Biochemist: The target is a bacterial DUF861 domain-containing protein: MTNLLPHPAPCTATIDAFRPKATSITGNDQTEASVSLWEDADDSASTGIWECTPGRFTTFRENSTETCFILAGRVTLHSDNGEKHTFAAGDMFTLPMGWRGSWEVHETVRKVYFIAKGNSAA

The starting nanobody, numbered sequentially along its chain, is: EVQLVESGGRLVRTGGSLRLSCAASGSISSLYIIGWFRQAPGKEREVVALISIRSGNTWHADFVKGRFTISRDNAKNTVYLQMNSLKPEDTAVYYCAAEGLSQFFDYWGQGTQVTVSS

Structure prediction before any mutation:
């Protein structure tokens, strides 16, 4: 049986179990946490809520595309190609498969994310 | 599950070289990024270098650029850290860690000790 899965009030949903952001380049006081809201049976896609405290961390999008909707906070994404963009609550962006860069979190950021494992063929 | 086992840590003199190895086993097709981290006594753990498993692209922290190089051998499922021009400040336990679909570095080795004497 296939049912609709509601995810009410993502802006105020409880997130706990914060842990240090391992790839932070500004220190262990930058922490992150997430709540998985849905995962495909094949682990090919997922949706969830994530928070991260101020600091800067490096990351790669190797086998996945991630779309983010920012619910709170302020963050600047620095692409390795030199481009940068700042996002705040209400903004949305997509990190396509292969994107490399860093996230500079200015105010604790909360996002809803959708991650799809990319098809690198064709 | 994924297991990571570091090896190669030992005592070396200032200016010396050392290569660390991180052997990965288990469900390794789910890994996206493997990295080296270090923690000196009384200090916070810090990221040293990262490598993307698929593309081979690398990142190195500023404090090791020009001295340390991360690399991989996919046939052996092994990631290396070549450490040159070692300094006493590089003395630490070095950890290998991996990130999969969770967006967290959930898999960690037990660490290997590197000691650089003057």
């Amino acid at each position: 049986m296939t049912n609709l899965l509601p995810h009410p009030a993502p802006c105020t949903a409880t997130i706990d179990a914060f842990r240090p952001k391992a790839t932070s380049i500004t220190g262990n006081d930058q922490t992150e946490a997430s709540v998985s809201l849905w995962e495909d049976a094949d682990d090919s896609a997922s949706t969830g809520i994530w928070e991260c405290t101020p600091g800067r961390f490096t990351t790669f999008r190797e086998n996945s595309t991630e779309t983010c909707f920012i619910l709170a906070g302020r963050v600047t994404l620095h692409s390795d190609n030199g481009e940068k963009h700042t996002f705040a609550a209400g903004d949305m962006f997509t990190l396509p498969m292969g994107w490399r860069g860093s996230w500079e979190v200015h105010e604790t950021v909360r996002k809803v994310y959708f991650i799809a494992k990319g098809n690198s063929a064709a | 599950e994924v297991q990571l086992v570091e090896s190669g840590g030992r005592l070396v003199r200032t200016g010396g070289s050392l290569r660390l190895s991180c052997a990965a086993s288990g469900s390794i097709s789910s890994l996206y990024i493997i990295g080296w981290f270090r923690q000196a006594p009384g200090k916070e753990r810090e990221v040293v270098a990262l490598i993307s498993i698929r593309s081979g692209n690398t990142w190195h922290a500023d404090f090791v650029k020009g001295r340390f190089t991360i690399s991989r051998d996919n046939a052996k499922n092994t990631v290396y850290l070549q450490m040159n021009s070692l300094k006493p400040e590089d003395t630490a336990v070095y950890y290998c860690a991996a990130e999969g679909l969770s967006q967290f570095f959930d898999y960690w080795g037990q660490g290997t000790q590197v000691t650089v004497s003057s």

Structural biologist: All structures and binding effects here are predictions, not experimental measurements.

Biochemist: What does S30R do in the binder's CDR1?

Structural biologist: It is computed to be favorable and becomes the incumbent. Ser30 has no stable partner, whereas the longer, positively charged Arg30 forms a salt bridge with target Asp43, the likely source of the gain.

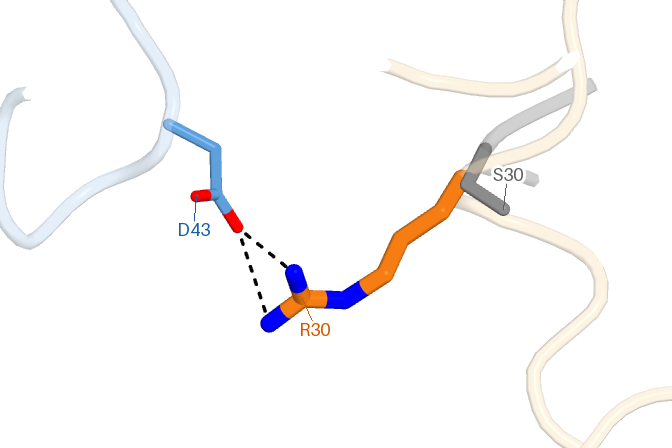
S30R beside target Asp43, with the old side chain gray, the new one orange and target residues blue. Throughout, dashed lines are the polar contacts of just the one model drawn; the text follows the consensus of the predictions, so the two can differ.

Biochemist: How about I51L+W59Y+F104Q, spanning CDR2 and CDR3?

Structural biologist: That variant is computed to be strongly unfavorable. In the incumbent, Ile51 grazes target Phe60, Trp59 rests against target Ile25, Thr58 and Phe60, and Phe104 covers target Arg19, Glu32, Ala33 and Ser34. The variant cannot be placed reliably, so its contacts are unknown, and this result alone cannot assign blame.

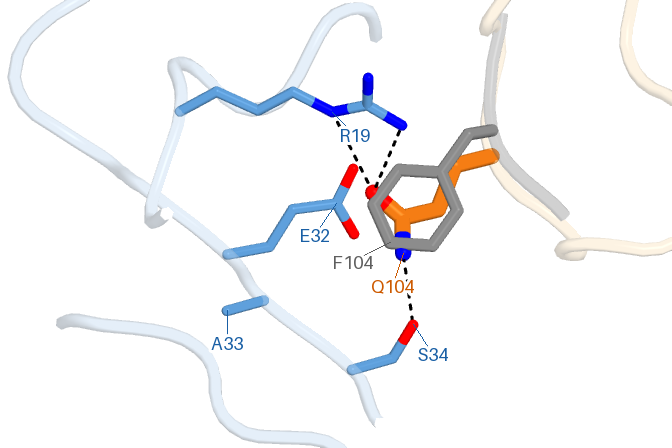
F104Q with target Arg19, Glu32, Ala33 and Ser34.

Biochemist: And R30K+R54H+L101R, one substitution in each CDR?

Structural biologist: The computed effect is neutral, so the incumbent stays. Lys30 loses the salt bridge to target Asp43, while Arg101 forms one where leucine only packed. His54 hydrogen-bonds to target Glu62 and Asn63 and removes a positive charge near target Lys117. Gains and losses may cancel.

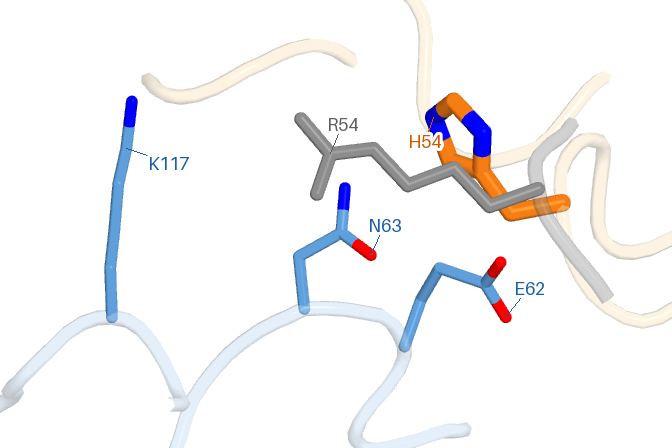
R54H with target Glu62, Asn63 and Lys117.

Biochemist: What happens with W59Y alone?

Structural biologist: By itself it is computed to be strongly unfavorable, so it could account for the earlier triple's decline. Tyrosine still meets target Thr58 and Phe60, but loses tryptophan's contact with Ile25 and hydrogen bond to Thr58. Binder Leu50 and Asn57 lose contacts too. The larger indole ring apparently spans this patch better.

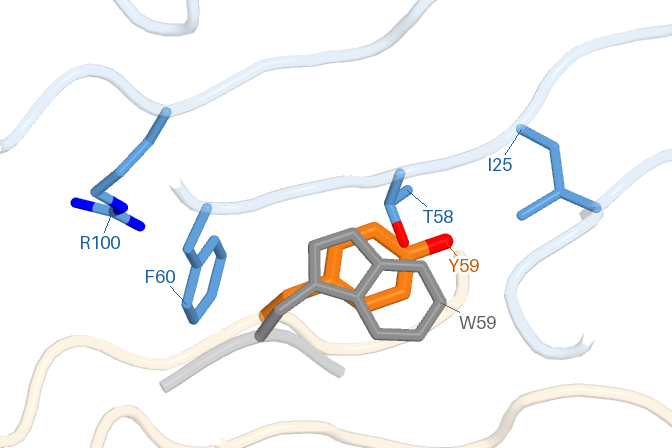
W59Y with target Ile25, Thr58, Phe60 and Arg100.

Biochemist: What about R54N in CDR2?

Structural biologist: It is computed to be neutral. Asparagine keeps arginine's contact with target Asn63, adds a hydrogen bond there and a backbone bond to target Glu62, and removes the like charge near target Lys117. The contacts don't explain why no gain follows.

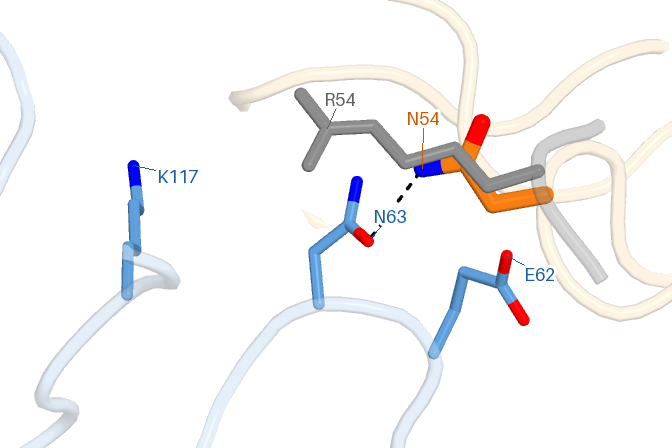
R54N with target Glu62, Asn63 and Lys117.

Biochemist: And S52G, in the same loop?

Structural biologist: This substitution is computed to be favorable and joins Arg30 in the incumbent. Serine sits against target Phe60 and Glu62, while glycine hardly reaches them. The backbones of binder Ile53 and Arg54 now hydrogen-bond to Glu62, although binder Asn57 lets go of it. Removing the side chain probably lets the loop settle around that glutamate.

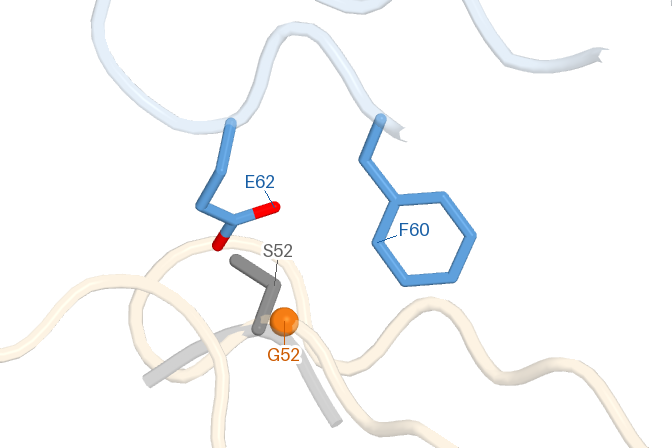
S52G with target Phe60 and Glu62.

Biochemist: How does G52I compare?

Structural biologist: Isoleucine is computed to be strongly unfavorable, so glycine stays. It makes more contact with target Phe60 and Glu62, but the backbone bonds from binder Ile53 and Arg54 to Glu62 vanish. Its branched bulk seems to prop the loop away.

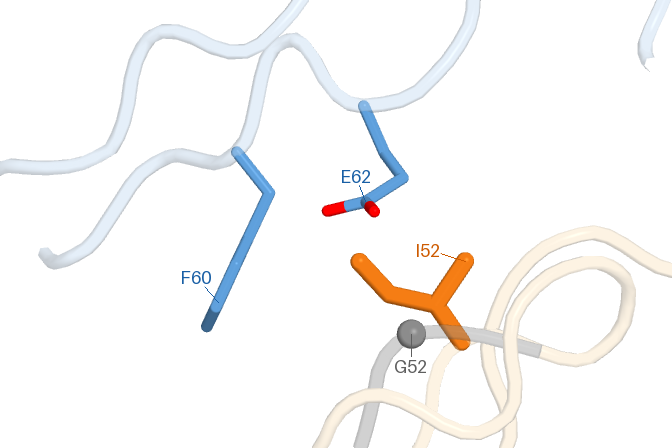
G52I with target Phe60 and Glu62.

Biochemist: What comes of Y32R+R54L+T58S, across CDR1 and CDR2?

Structural biologist: Together they are computed to make little difference. Binder Tyr32 lies against target Glu62 and Asn63; arginine hydrogen-bonds to the target backbone at Phe60 and Glu62, but approaches the positive Arg61, perhaps offsetting that gain. Leu54 keeps the backbone bond to Glu62, and binder position 58 stays marginal.

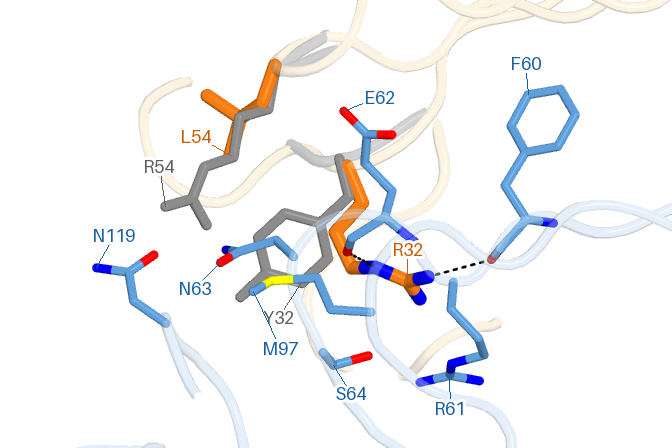
Y32R+R54L with target residues including Phe60, Arg61, Glu62 and Asn63.

Biochemist: And Q103R in CDR3?

Structural biologist: The computed result is neutral. Glutamine hydrogen-bonds to target Arg61; arginine instead forms a salt bridge with target Glu66, and both touch target Ile115. Repulsion from the target's nearby Arg61 and Lys111 may cancel the new attraction.

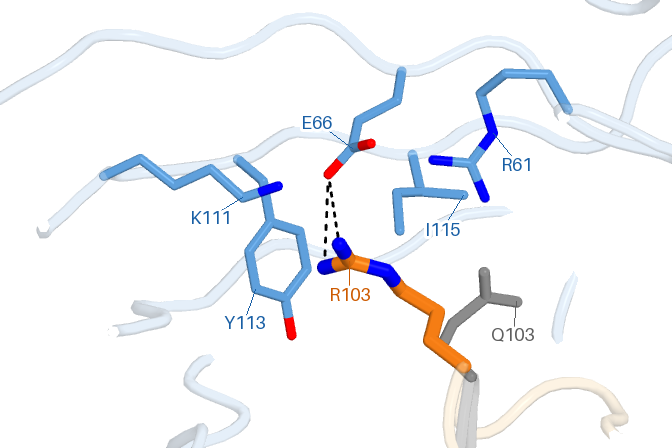
Q103R with target Arg61, Glu66, Lys111, Tyr113 and Ile115.

Biochemist: What does R54L do on its own?

Structural biologist: It too is computed to be neutral. Leucine trades the hydrogen bond to target Asn63 for packing and retains the backbone bond to target Glu62. A bond made by the backbone could explain why such different side chains serve here.

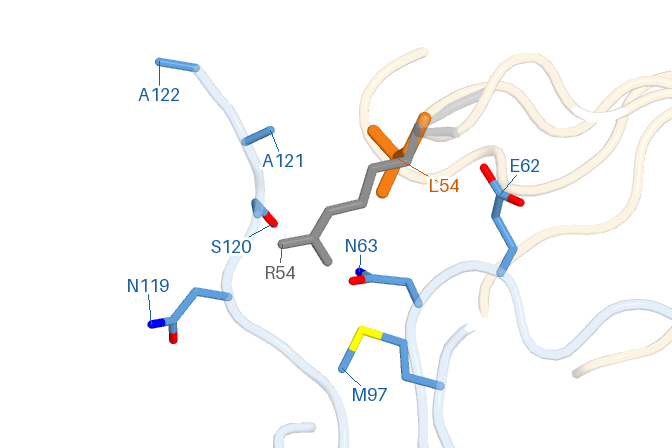
R54L with target residues including Glu62, Asn63 and Met97.

Biochemist: And I51R in CDR2?

Structural biologist: Essentially no change is computed, and the incumbent stands. Isoleucine and arginine both only brush target Phe60, suggesting that this side chain contributes little to the interface.

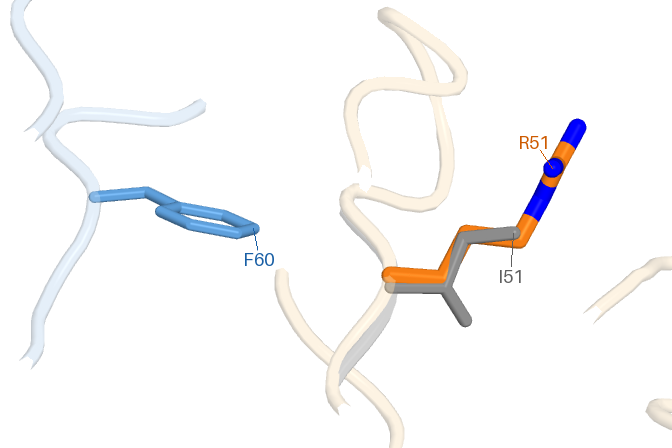
I51R with target Phe60.

Biochemist: How does CDR2 respond to R54G+G56S+T58G?

Structural biologist: The combination is computed to be unfavorable. Gly54 loses the bonds to target Glu62 and Asn63, Ser56 finds no lasting partner, and binder Ile53 loses its backbone bond to Glu62. Gly58 gains a backbone bond to target Arg100, while binder Tyr32 shifts toward target Ile115 and Lys117. Redistributing glycines may reshape the loop, but no single substitution can be blamed.

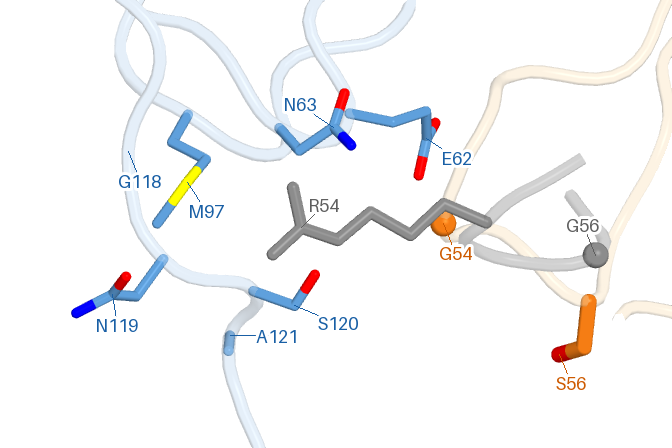
R54G+G56S with target residues including Glu62, Asn63 and Met97.

Biochemist: What about G52K?

Structural biologist: Lysine is computed to be strongly unfavorable. No dependable bound arrangement emerges, so its contacts cannot be described. As with isoleucine, I infer too little room where glycine sits beside target Phe60 and Glu62, even for a charge that complements the glutamate.

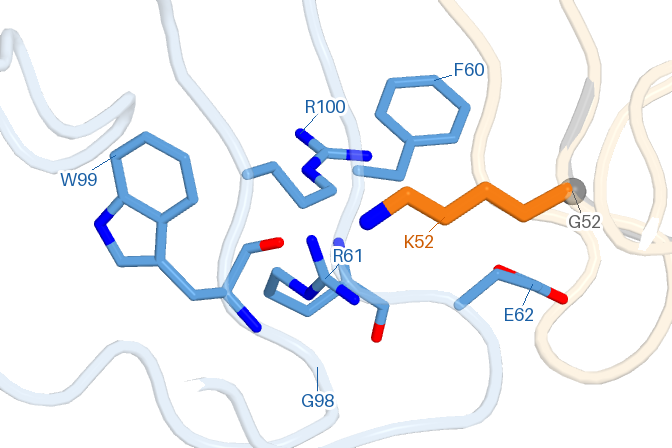
G52K overlaid on the incumbent's pose, with target Phe60, Arg61, Glu62, Gly98, Trp99 and Arg100.

Biochemist: And R30S+G52S+I53A?

Structural biologist: This variant is computed to be strongly unfavorable. It reverses both retained substitutions: Ser52 again presses on target Phe60 and Glu62, and Ala53 lacks isoleucine's backbone bond to Glu62. Neither arginine nor serine at binder position 30 holds a contact in this comparison, so the salt bridge to target Asp43 is evidently not constant. The individual costs cannot be separated.

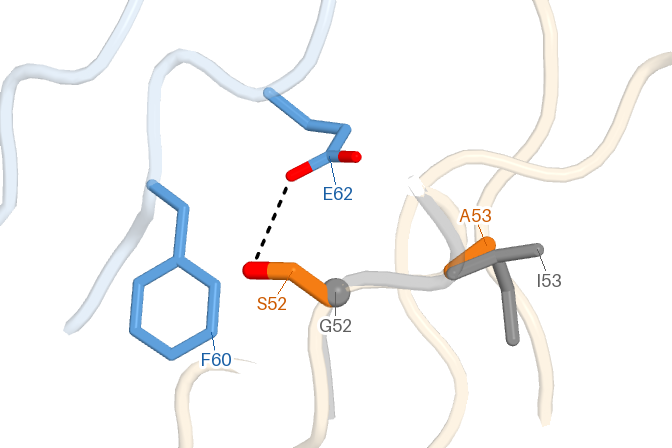
G52S+I53A with target Phe60 and Glu62.

Biochemist: What does I33V do in CDR1?

Structural biologist: It is computed to be neutral, and isoleucine stays. Both side chains rest on target Phe60, so the extra methyl group appears dispensable.

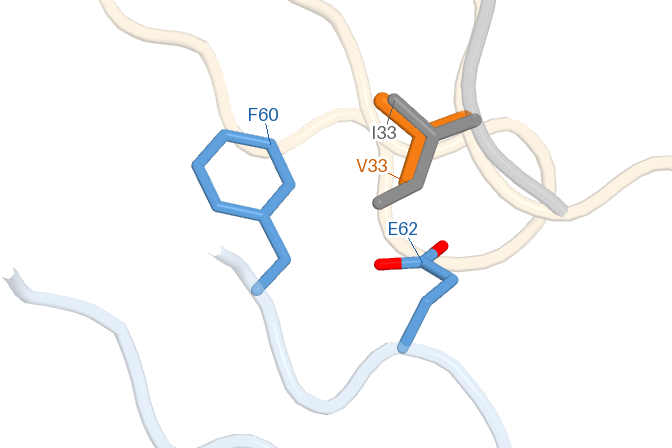
I33V with target Phe60 and Glu62.

Biochemist: How about Y32L+E99A+S102K, in CDR1 and CDR3?

Structural biologist: The set is computed to be favorable and becomes the incumbent. Where Ser102 has no regular partner, Lys102 forms a salt bridge with target Glu39 and lies against Ser46. Leu32 keeps contact with target Glu62 but leaves Asn63. Neither Glu99 nor Ala99 engages the target steadily, though losing a negative charge may suit its acidic residues. Binder Gln103 also moves its hydrogen bonding from target Arg61 to Thr59 and the Phe60 backbone, while binder Trp59 leaves Phe60. The salt bridge is a plausible contributor, but the credit belongs to the set.

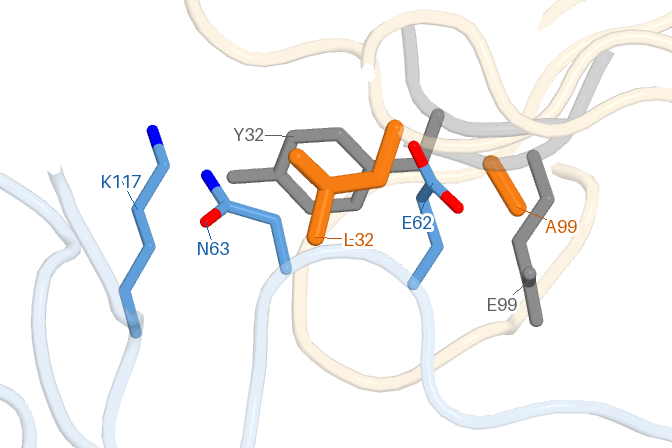
Y32L+E99A with target Glu62, Asn63 and Lys117.

Biochemist: And S29R in CDR1?

Structural biologist: Its computed effect is neutral, so it is not kept. Serine and arginine alike make only glancing contact with target Lys117, and the added charge finds no partner.

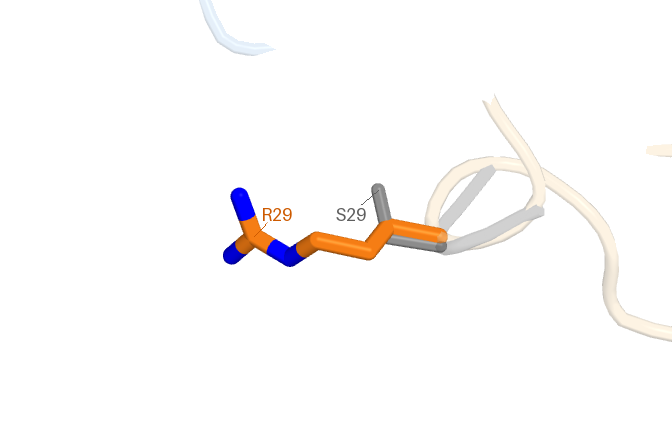
S29R, with no target residue close enough to be drawn.

Biochemist: Which design comes out best overall?

Structural biologist: The one carrying S30R+Y32L+S52G+E99A+S102K, which is computed to be far more favorable than the start and has a confidently predicted interface. Its sequence is: EVQLVESGGRLVRTGGSLRLSCAASGSISRLLIIGWFRQAPGKEREVVALIGIRSGNTWHADFVKGRFTISRDNAKNTVYLQMNSLKPEDTAVYYCAAAGLKQFFDYWGQGTQVTVSS

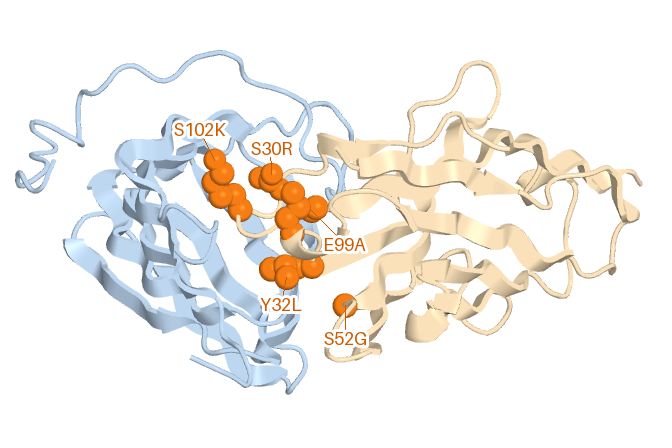
The final complex, with the target pale blue, the binder pale orange and side chains that differ from the start as orange spheres.

Biochemist: So what does this target want from a binder?

Structural biologist: The predictions favor a CDR2 whose backbone at positions 53 to 55 hydrogen-bonds to target Glu62, with glycine at 52 apparently making room. They favor tryptophan at binder position 59, against target Ile25 and Thr58. Positive side chains suit the target's acidic residues: Arg30 by Asp43, and Lys102 by Glu39, the latter supported only alongside binder Leu32 and Ala99.

Hydrophobic binder residues supply much of the remaining modelled interface: Ile33 and Leu50 on target Phe60, Phe104 on target Arg19, Glu32 and Ser34, and Phe37, Val47 and Phe105 around target Ala22 and Thr23. Of these, only position 33 is varied alone, and valine serves about equally.

Binder positions 29, 51, 54 and 103 tolerate the single substitutions tried, without predicted gain. The predictions argue against bulk at 52, tyrosine at 59 and the combined reshuffling of CDR2 glycines, and they show no benefit from a salt bridge flanked by like charges.